Side-chain changes in a minibinder against a DUF3455 domain-containing protein

The target was a DUF3455 domain-containing protein, represented by this sequence: MFPSRTSSLDVIRAMRPGVQRQIAYRAALACAVLMLPFAANAADVTPPSLVPTGAQPFAVTTATGVQMYACEFDSAHRLGWVFQRPNATLYDDAGQVSIQHGAGPSWEAADGSRIVGKVIAQAPSANANSIPQLLLETHSTAEGSLSGVRFVQRLDTAGGTPPSAPCAREHQAGSSPYFARYIFLK

The starting binder was: MSFKATAEPNPGSDTYTVILRYEGKRYRQEMTEEEAEQMLELAQQLDDNDRRQRRRAAGAAGQ

Backbone model:
Amino acid sequence: MFPSRTSSLDVIRAMRPGVQRQIAYRAALACAVLMLPFAANAADVTPPSLVPTGAQPFAVTTATGVQMYACEFDSAHRLGWVFQRPNATLYDDAGQVSIQHGAGPSWEAADGSRIVGKVIAQAPSANANSIPQLLLETHSTAEGSLSGVRFVQRLDTAGGTPPSAPCAREHQAGSSPYFARYIFLK
Amino acid sequence: MSFKATAEPNPGSDTYTVILRYEGKRYRQEMTEEEAEQMLELAQQLDDNDRRQRRRAAGAAGQ
């Protein structure tokens, strides 16, 4: 039963505190084993392959949202999760909603400015079980504040990999939450 | 910096508003119940990783 009026993890779970912490700790520990000591260093440094030449940062944002998947047949006629599109809100460094991120991939600012990109490089995330960090080359599709952005970096990614439960039927929808930084470069 | 997440049901909807707090800022996303549960788990993992990294950095600075 959901505690609908109380706003805390302790109340939502109504579980013994030790069990709740142990579950979260065990998940983090498993990730830590896979991402032994070097993970912290990788999280602090932009991979060189993701740094474009001749471009300067224009905006730095923090994203929260989901990666959306659909259950589809692979070449061996087995069902599996296939990435479809992001659905994320990007916040500026003041914490205000700045950009909506969706299919294409695309980024749209409040003034109606819009860019679309394609991935040109990737590197592993420093976080286990997480989508890769990316460099995308972009072009404008609607004029405004994002006009002239030539590259977008997706950095410090966490989460967003396909749902862990196997999919069971064609076109079944699934989604996974993620966190990342998006840097826009002109 | 700590990661904290909460989820509240939206009246008249099957969705939840998830609020992630990080570095004194709030980030908001509407999600399904399953997505909200996964985001709460992700926030805990990010918080644990951040605290672990800060302890490593403090140990290195003590060299």
């Amino acid at each position: 039963m959901f505690p609908s009026r109380t706003s805390s993890l302790d109340v939502i779970r109504a579980m013994r505190p030790g069990v709740q912490r142990q579950i979260a700790y065990r998940a983090a520990l498993a990730c830590a084993v896979l991402m032994l000591p070097f993970a912290a260093n990788a999280a602090d440094v932009t991979p060189p392959s993701l740094v474009p030449t001749g471009a300067q940062p224009f905006a730095v944002t923090t994203a929260t949202g989901v990666q959306m998947y659909a259950c589809e047949f692979d070449s061996a006629h087995r069902l599996g999760w296939v990435f479809q599109r992001p659905n994320a809100t990007l916040y500026d460094d003041a914490g205000q909603v700045s950009i909506q991120h969706g299919a294409g991939p695309s980024w749209e600012a409040a003034d109606g400015s819009r860019i679309v990109g394609k991935v040109i490089a990737q590197a592993p995330s420093a976080n286990a079980n997480s989508i890769p960090q990316l460099l995308l080359e972009t072009h404008s599709t609607a004029e405004g504040s994002l006009s002239g952005v030539r590259f977008v970096q997706r950095l410090d990614t966490a989460g967003g990999t396909p749902p862990s439960a196997p999919c069971a039927r064609e076109h079944q929808a699934g989604s996974s939450p993620y966190f990342a930084r998006y840097i826009f470069l002109k | 910096m700590s990661f904290k997440a909460t989820a509240e049901p939206n009246p008249g909807s099957d969705t939840y508003t998830v609020i992630l707090r990080y570095e004194g800022k709030r980030y908001r996303q509407e999600m399904t119940e399953e997505e909200a549960e996964q985001m709460l788990e992700l926030a805990q993992q990010l918080d644990d990783n951040d605290r672990r990294q800060r302890r490593r950095a403090a140990g290195a600075a003590g060299q």

All structures and binding effects described here were predicted by computation, not measured in a laboratory.

The first step, E8S/R28L, gave a variant predicted to bind about as tightly as the starting design, which remained the incumbent. Binder position 8 had no stable contact in either form. Position 28 hydrogen-bonded to target Tyr91 through its backbone, which leucine could do just as arginine had.

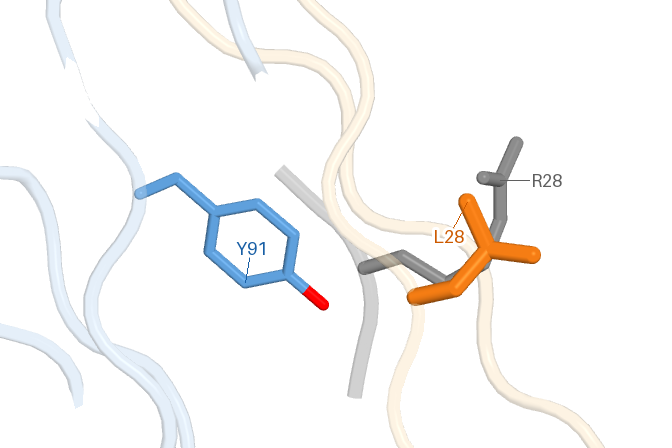
R28L beside target Tyr91, with the old side chain in gray, the new one in orange and the target in blue. In every panel, a dashed line is a polar contact in that particular model; only those that persist from model to model count as bonds in the text.

M31H/E33W, compared with the incumbent, was predicted to reduce affinity and was dropped. Binder Met31 had grazed target Gly65, Val66 and Pro177, while Glu33 had rested on target Phe2. The variant could not be placed reliably, so its contacts were unknown, although polar histidine may have suited that nonpolar patch poorly.

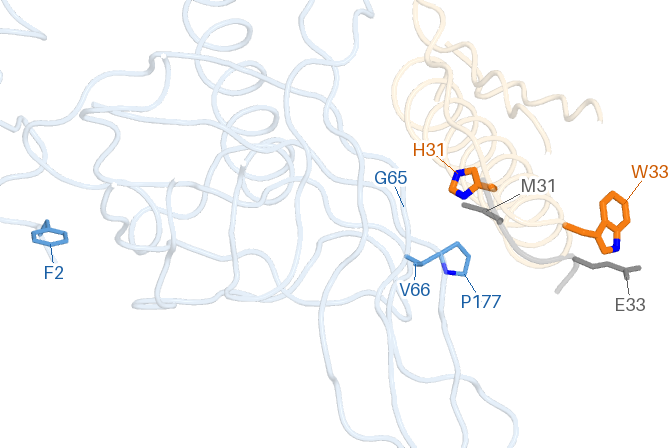
M31H/E33W with target Phe2, Gly65, Val66 and Pro177.

F3L/L42I in the binder greatly strengthened predicted binding, and this variant became the incumbent. Leu3 lay against target Phe179, as phenylalanine had. On the helix, Ile42 kept leucine's contacts with target Ala158 and Gly159 and added Pro177. Isoleucine branches closer to the backbone and may have fitted this surface better, but the binder also adopted a different pose, and neither change was tested alone.

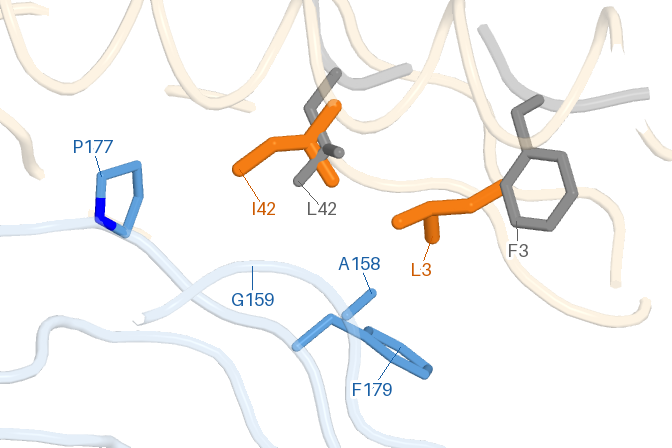
F3L/L42I with target Ala158, Gly159, Pro177 and Phe179, the old binder overlaid on the new pose.

The next step tried R21T/I42N; modelled binding fell sharply, and the pair was discarded. Binder position 21 made no lasting contact either way. In a different pose, Asn42 touched target Pro163 and Pro177 but lost Ala158 and Gly159. An amide is costly to remove from water, which plausibly made it a poor substitute for isoleucine.

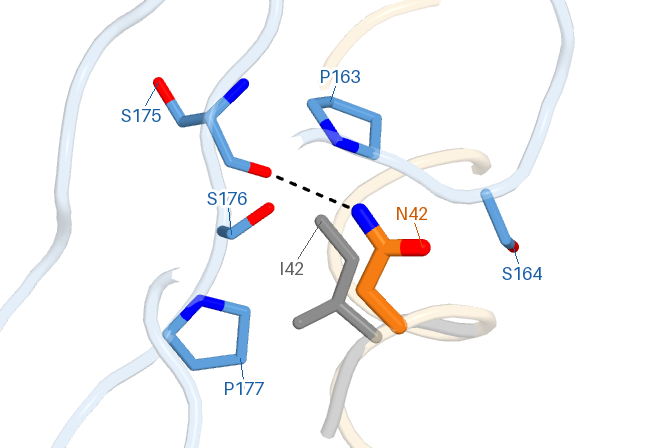
I42N near target Pro163 and Pro177, the old binder overlaid on the new pose.

A7L/K25N lowered computed binding and was not kept. Binder position 7 stayed out of the interface. On the third strand, Asn25 preserved lysine's hydrogen bond to the backbone of target Asp93 and added contact with Gly95. The pose changed, but these contacts did not explain the loss.

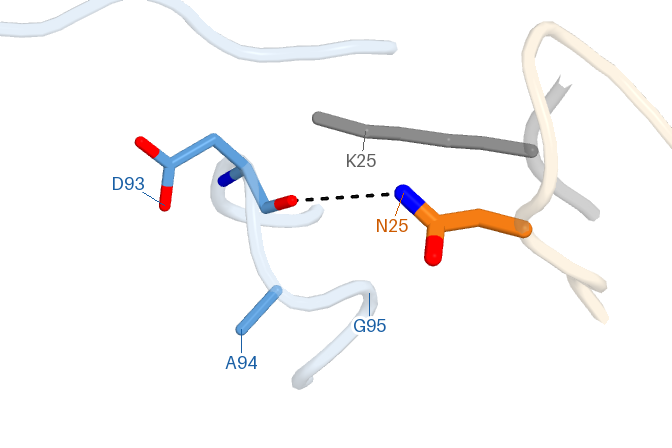
K25N beside target Asp93, Ala94 and Gly95.

The R21Y/Q29E variant was expected to bind less tightly than the incumbent and was set aside. Binder position 21 again lacked a stable contact. Gln29, on the third strand, had lain across target Thr64 and Gly65, whereas glutamate reached only Thr64. Binder Tyr27 also lost a hydrogen bond to target Thr62. A charge may have been unwelcome against this uncharged stretch.

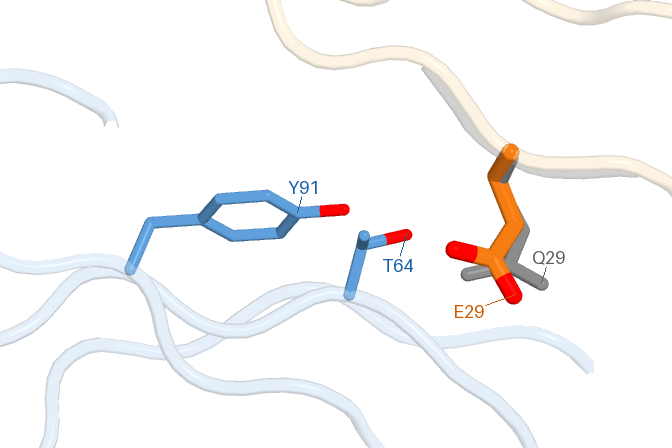
Q29E with target Thr64 and Tyr91, the old binder overlaid on the new pose.

T6V/M39I was predicted to reduce affinity greatly, leaving the incumbent in place. Binder position 6 did not engage the target, and helix residue 39 met target Pro177 as either methionine or isoleucine. The pose shifted, and binder Gln29 lost target Gly65. Methionine's flexibility may have mattered, though the contacts hardly accounted for so large a drop.

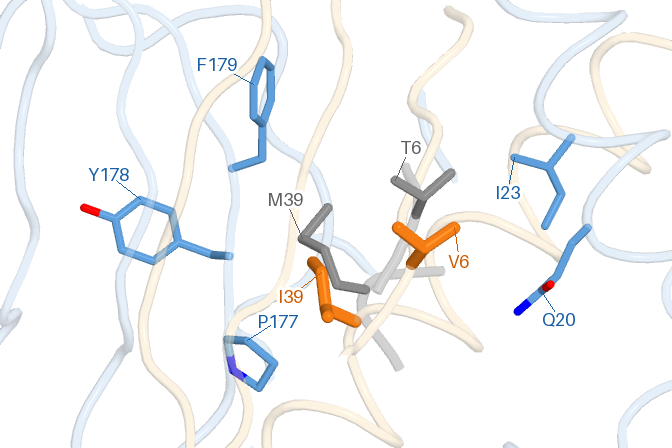
T6V/M39I with target Gln20, Ile23, Pro177, Tyr178 and Phe179.

A7L/L40V left predicted binding about as it was and was not adopted. Neither binder position, one on the first strand and one on the helix, held a steady contact before or after. Tolerance of A7L here suggested that K25N had been the costlier part of A7L/K25N.

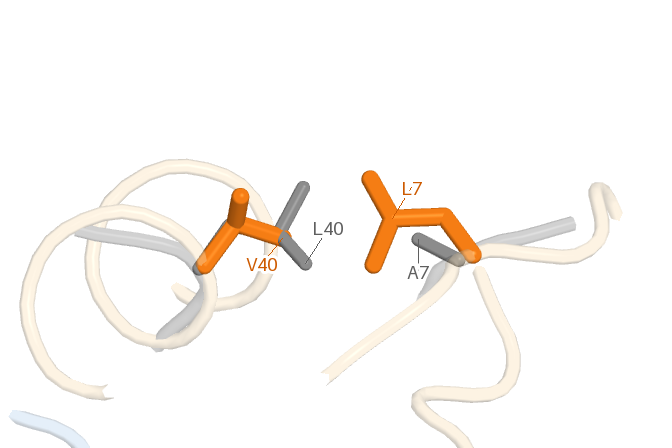
A7L/L40V, the old binder overlaid on the new pose, with no target residue near enough to draw.

With M31F/L46A, modelled binding rose, and both changes passed into the incumbent. On the third strand, Met31 had been resting on target Pro177; Phe31 covered Gly65 and Val66 as well. A flat ring plausibly suited the backbone left exposed by glycine. Shortening helix residue 46 reduced its contact with target Asn127 to a light touch.

As the pose shifted, binder Met1 and Lys25 settled against target Asp156 and Asp93 respectively, and binder Asn49 hydrogen-bonded to the backbone of target Ala126. Binder Tyr27 lost its bond to target Thr62, and binder Glu35 left target Val66. The gain could not be assigned to either change alone.

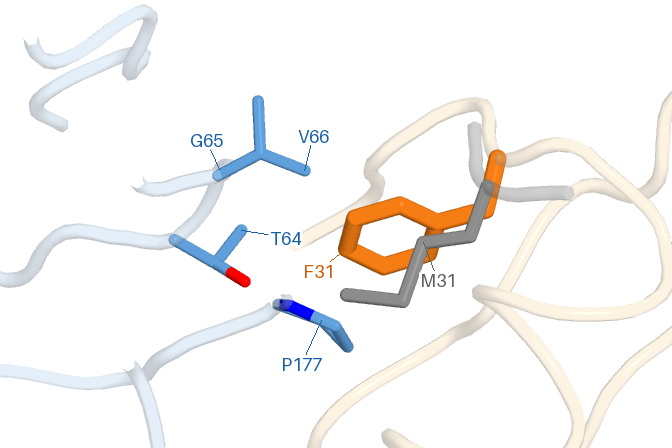
M31F against target Thr64, Gly65, Val66 and Pro177.

In the following step, A46L/R54D lowered computed binding and was rejected. The restored leucine leaned on target Asn127 and Ala158, while binder position 54 remained unengaged. However, binder Met1, Met39 and Asn49 lost their respective contacts with target Asp156, Tyr178 and Ala126. Bulk at 46 may have displaced the helix, but the charge reversal at 54 could also have contributed.

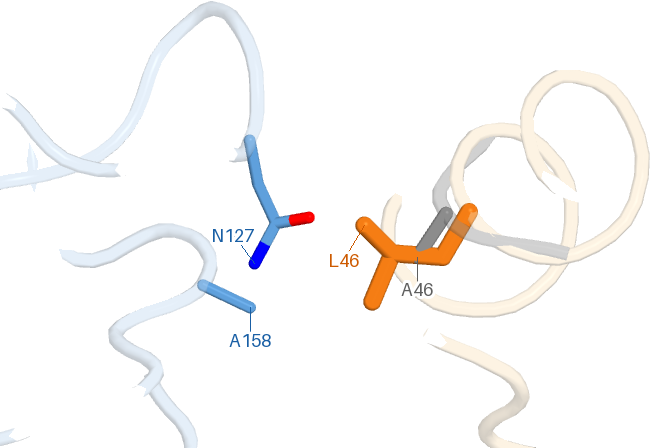
A46L beside target Asn127 and Ala158, the old binder overlaid on the new pose.

The L3V/F31A variant was expected to bind far less tightly, and the incumbent stood. Binder Val3 still reached target Phe179, but Ala31 gave up the ring's hold on target Gly65, Val66 and Pro177, the likeliest cause of the decline. Binder Glu35 also lost its hydrogen bond to target Ser175. New interactions did not compensate, among them a salt bridge from binder Glu23 to target Arg181, with the like-charged target Asp44 close by.

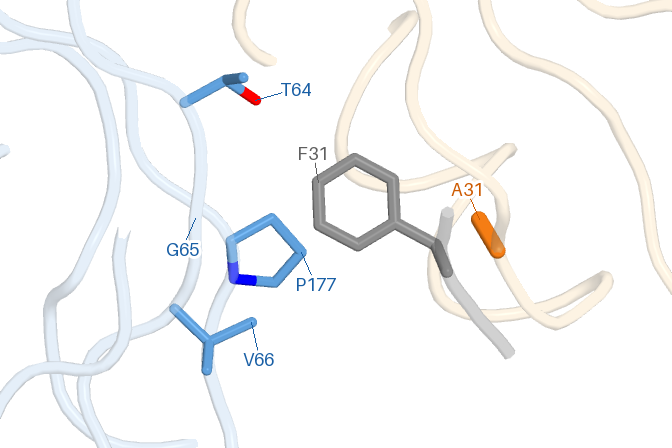
F31A facing target Thr64, Gly65, Val66 and Pro177.

E33R/N49S, compared with the incumbent, was predicted to roughly preserve affinity and was not carried forward. Helix position 33 had no firm contact with either charge. Binder Ser49 lacked asparagine's hydrogen bond to the backbone of target Ala126, suggesting that this bond was worth little, perhaps because water could replace it.

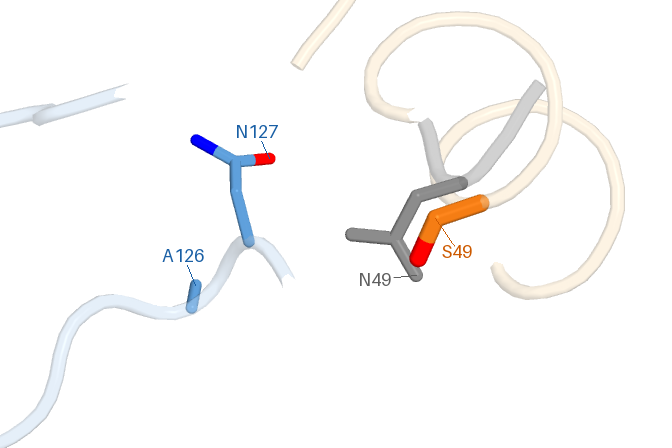
N49S near target Ala126 and Asn127.

L20F/I42F in the binder left predicted binding essentially unchanged, so the incumbent stayed. On the second strand, Phe20 kept leucine's contact with target Thr64 and added Phe179. Binder Phe42 held target Gly59's counterpart in the earlier contacts, Gly159, along with Pro177, but lost Ala158. Either both sites accepted a larger hydrophobic group, or a gain at one offset a loss at the other.

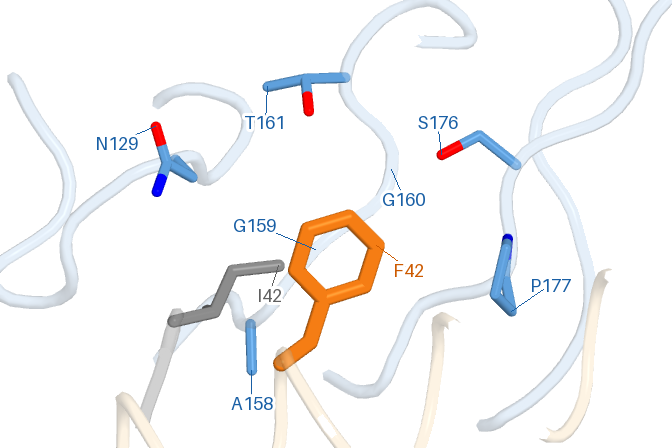
I42F with target Ala158, Gly159 and Pro177.

When Y16K/Q53S was tried, modelled binding held steady, and neither change was kept. Binder positions 16, on the second strand, and 53, on the helix, had no persistent contacts before or after, which probably explained their tolerance.

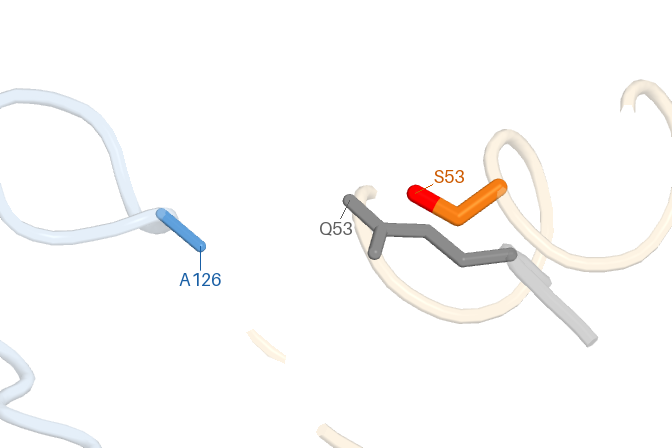
Q53S near target Ala126.

E35Y/M39G lowered computed binding steeply and was discarded. Binder Tyr35 still touched target Ser175 and Pro177 but lacked glutamate's hydrogen bond to the serine. Binder Met39 had pressed against target Pro177 and Tyr178, whereas glycine only skimmed Pro177 and Phe179. The missing bond, the lost packing and glycine's tendency to destabilize helices could all have contributed.

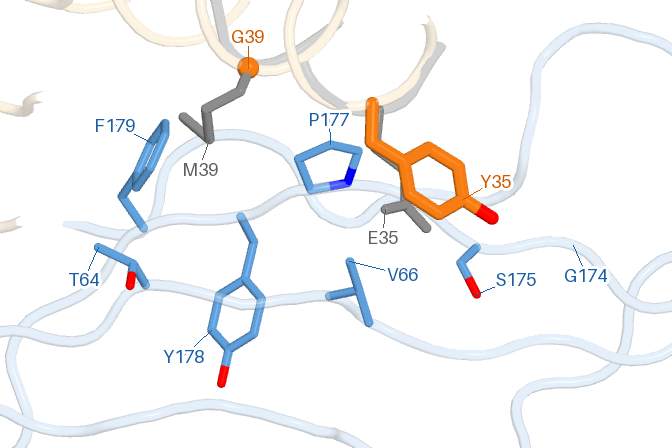
E35Y/M39G with target Ser175, Pro177, Tyr178 and Phe179.

The Y16H/Q44R variant was expected to bind about as tightly as the incumbent and did not replace it. Neither binder position engaged the target steadily in either form. Binder Lys25 and Gln29 slipped off target Asp93 and Gly65 respectively, at no apparent cost.

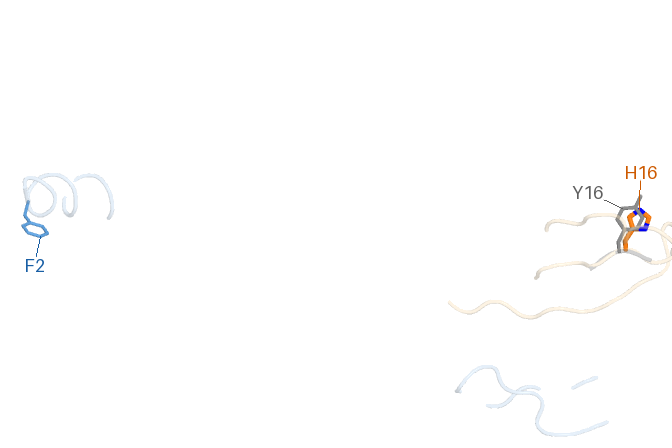
Y16H near target Phe2.

Y16Q/Y27G was predicted to reduce affinity greatly and was dropped. Binder position 16, previously unengaged, just brushed target Gln22. On the third strand, Tyr27 had lain against target Thr62 and Tyr91; glycine offered only a backbone hydrogen bond to Tyr91, in a different pose. Since position 16 had tolerated other replacements, losing the ring at 27 and loosening the strand seemed the likelier cause.

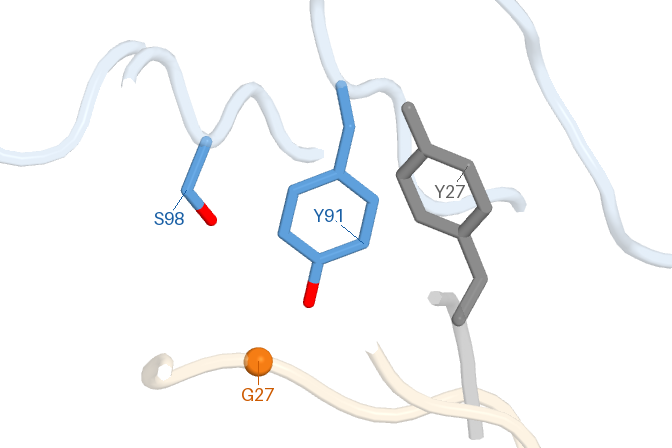
Y27G with target Tyr91 and Ser98, the old binder overlaid on the new pose.

The best design overall carried F3L/M31F/L42I/L46A. It had a confidently modelled interface and was predicted to bind far better than the start. Its sequence was: MSLKATAEPNPGSDTYTVILRYEGKRYRQEFTEEEAEQMLEIAQQADDNDRRQRRRAAGAAGQ

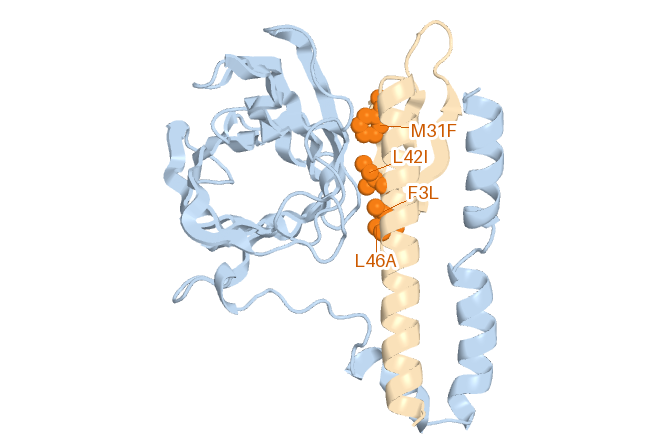
The final complex, with the target in pale blue, the binder in pale orange and the side chains that differ from the start as orange spheres.

The predictions favored a binder that covered target Pro177 and its surroundings with hydrophobic side chains: phenylalanine at 31 reaching Gly65 and Val66, methionine at 39 reaching Tyr178, and isoleucine at 42 reaching Ala158 and Gly159, with phenylalanine also tolerated at 42. Around this core, the favored design placed Leu3 on target Phe179, Tyr27 on target Thr62 and Tyr91, neutral Gln29 on target Thr64 and Gly65, and Glu35 in a hydrogen bond with target Ser175, while keeping position 46 small.

Because changes came in pairs, these preferences remained inferences. The predictions argued against stripping the side chains from binder positions 27, 31 or 39, putting polar groups at 31 or 42, adding a negative charge at 29, or using asparagine at 25 or isoleucine at 39. Changes confined to positions outside the interface made little predicted difference.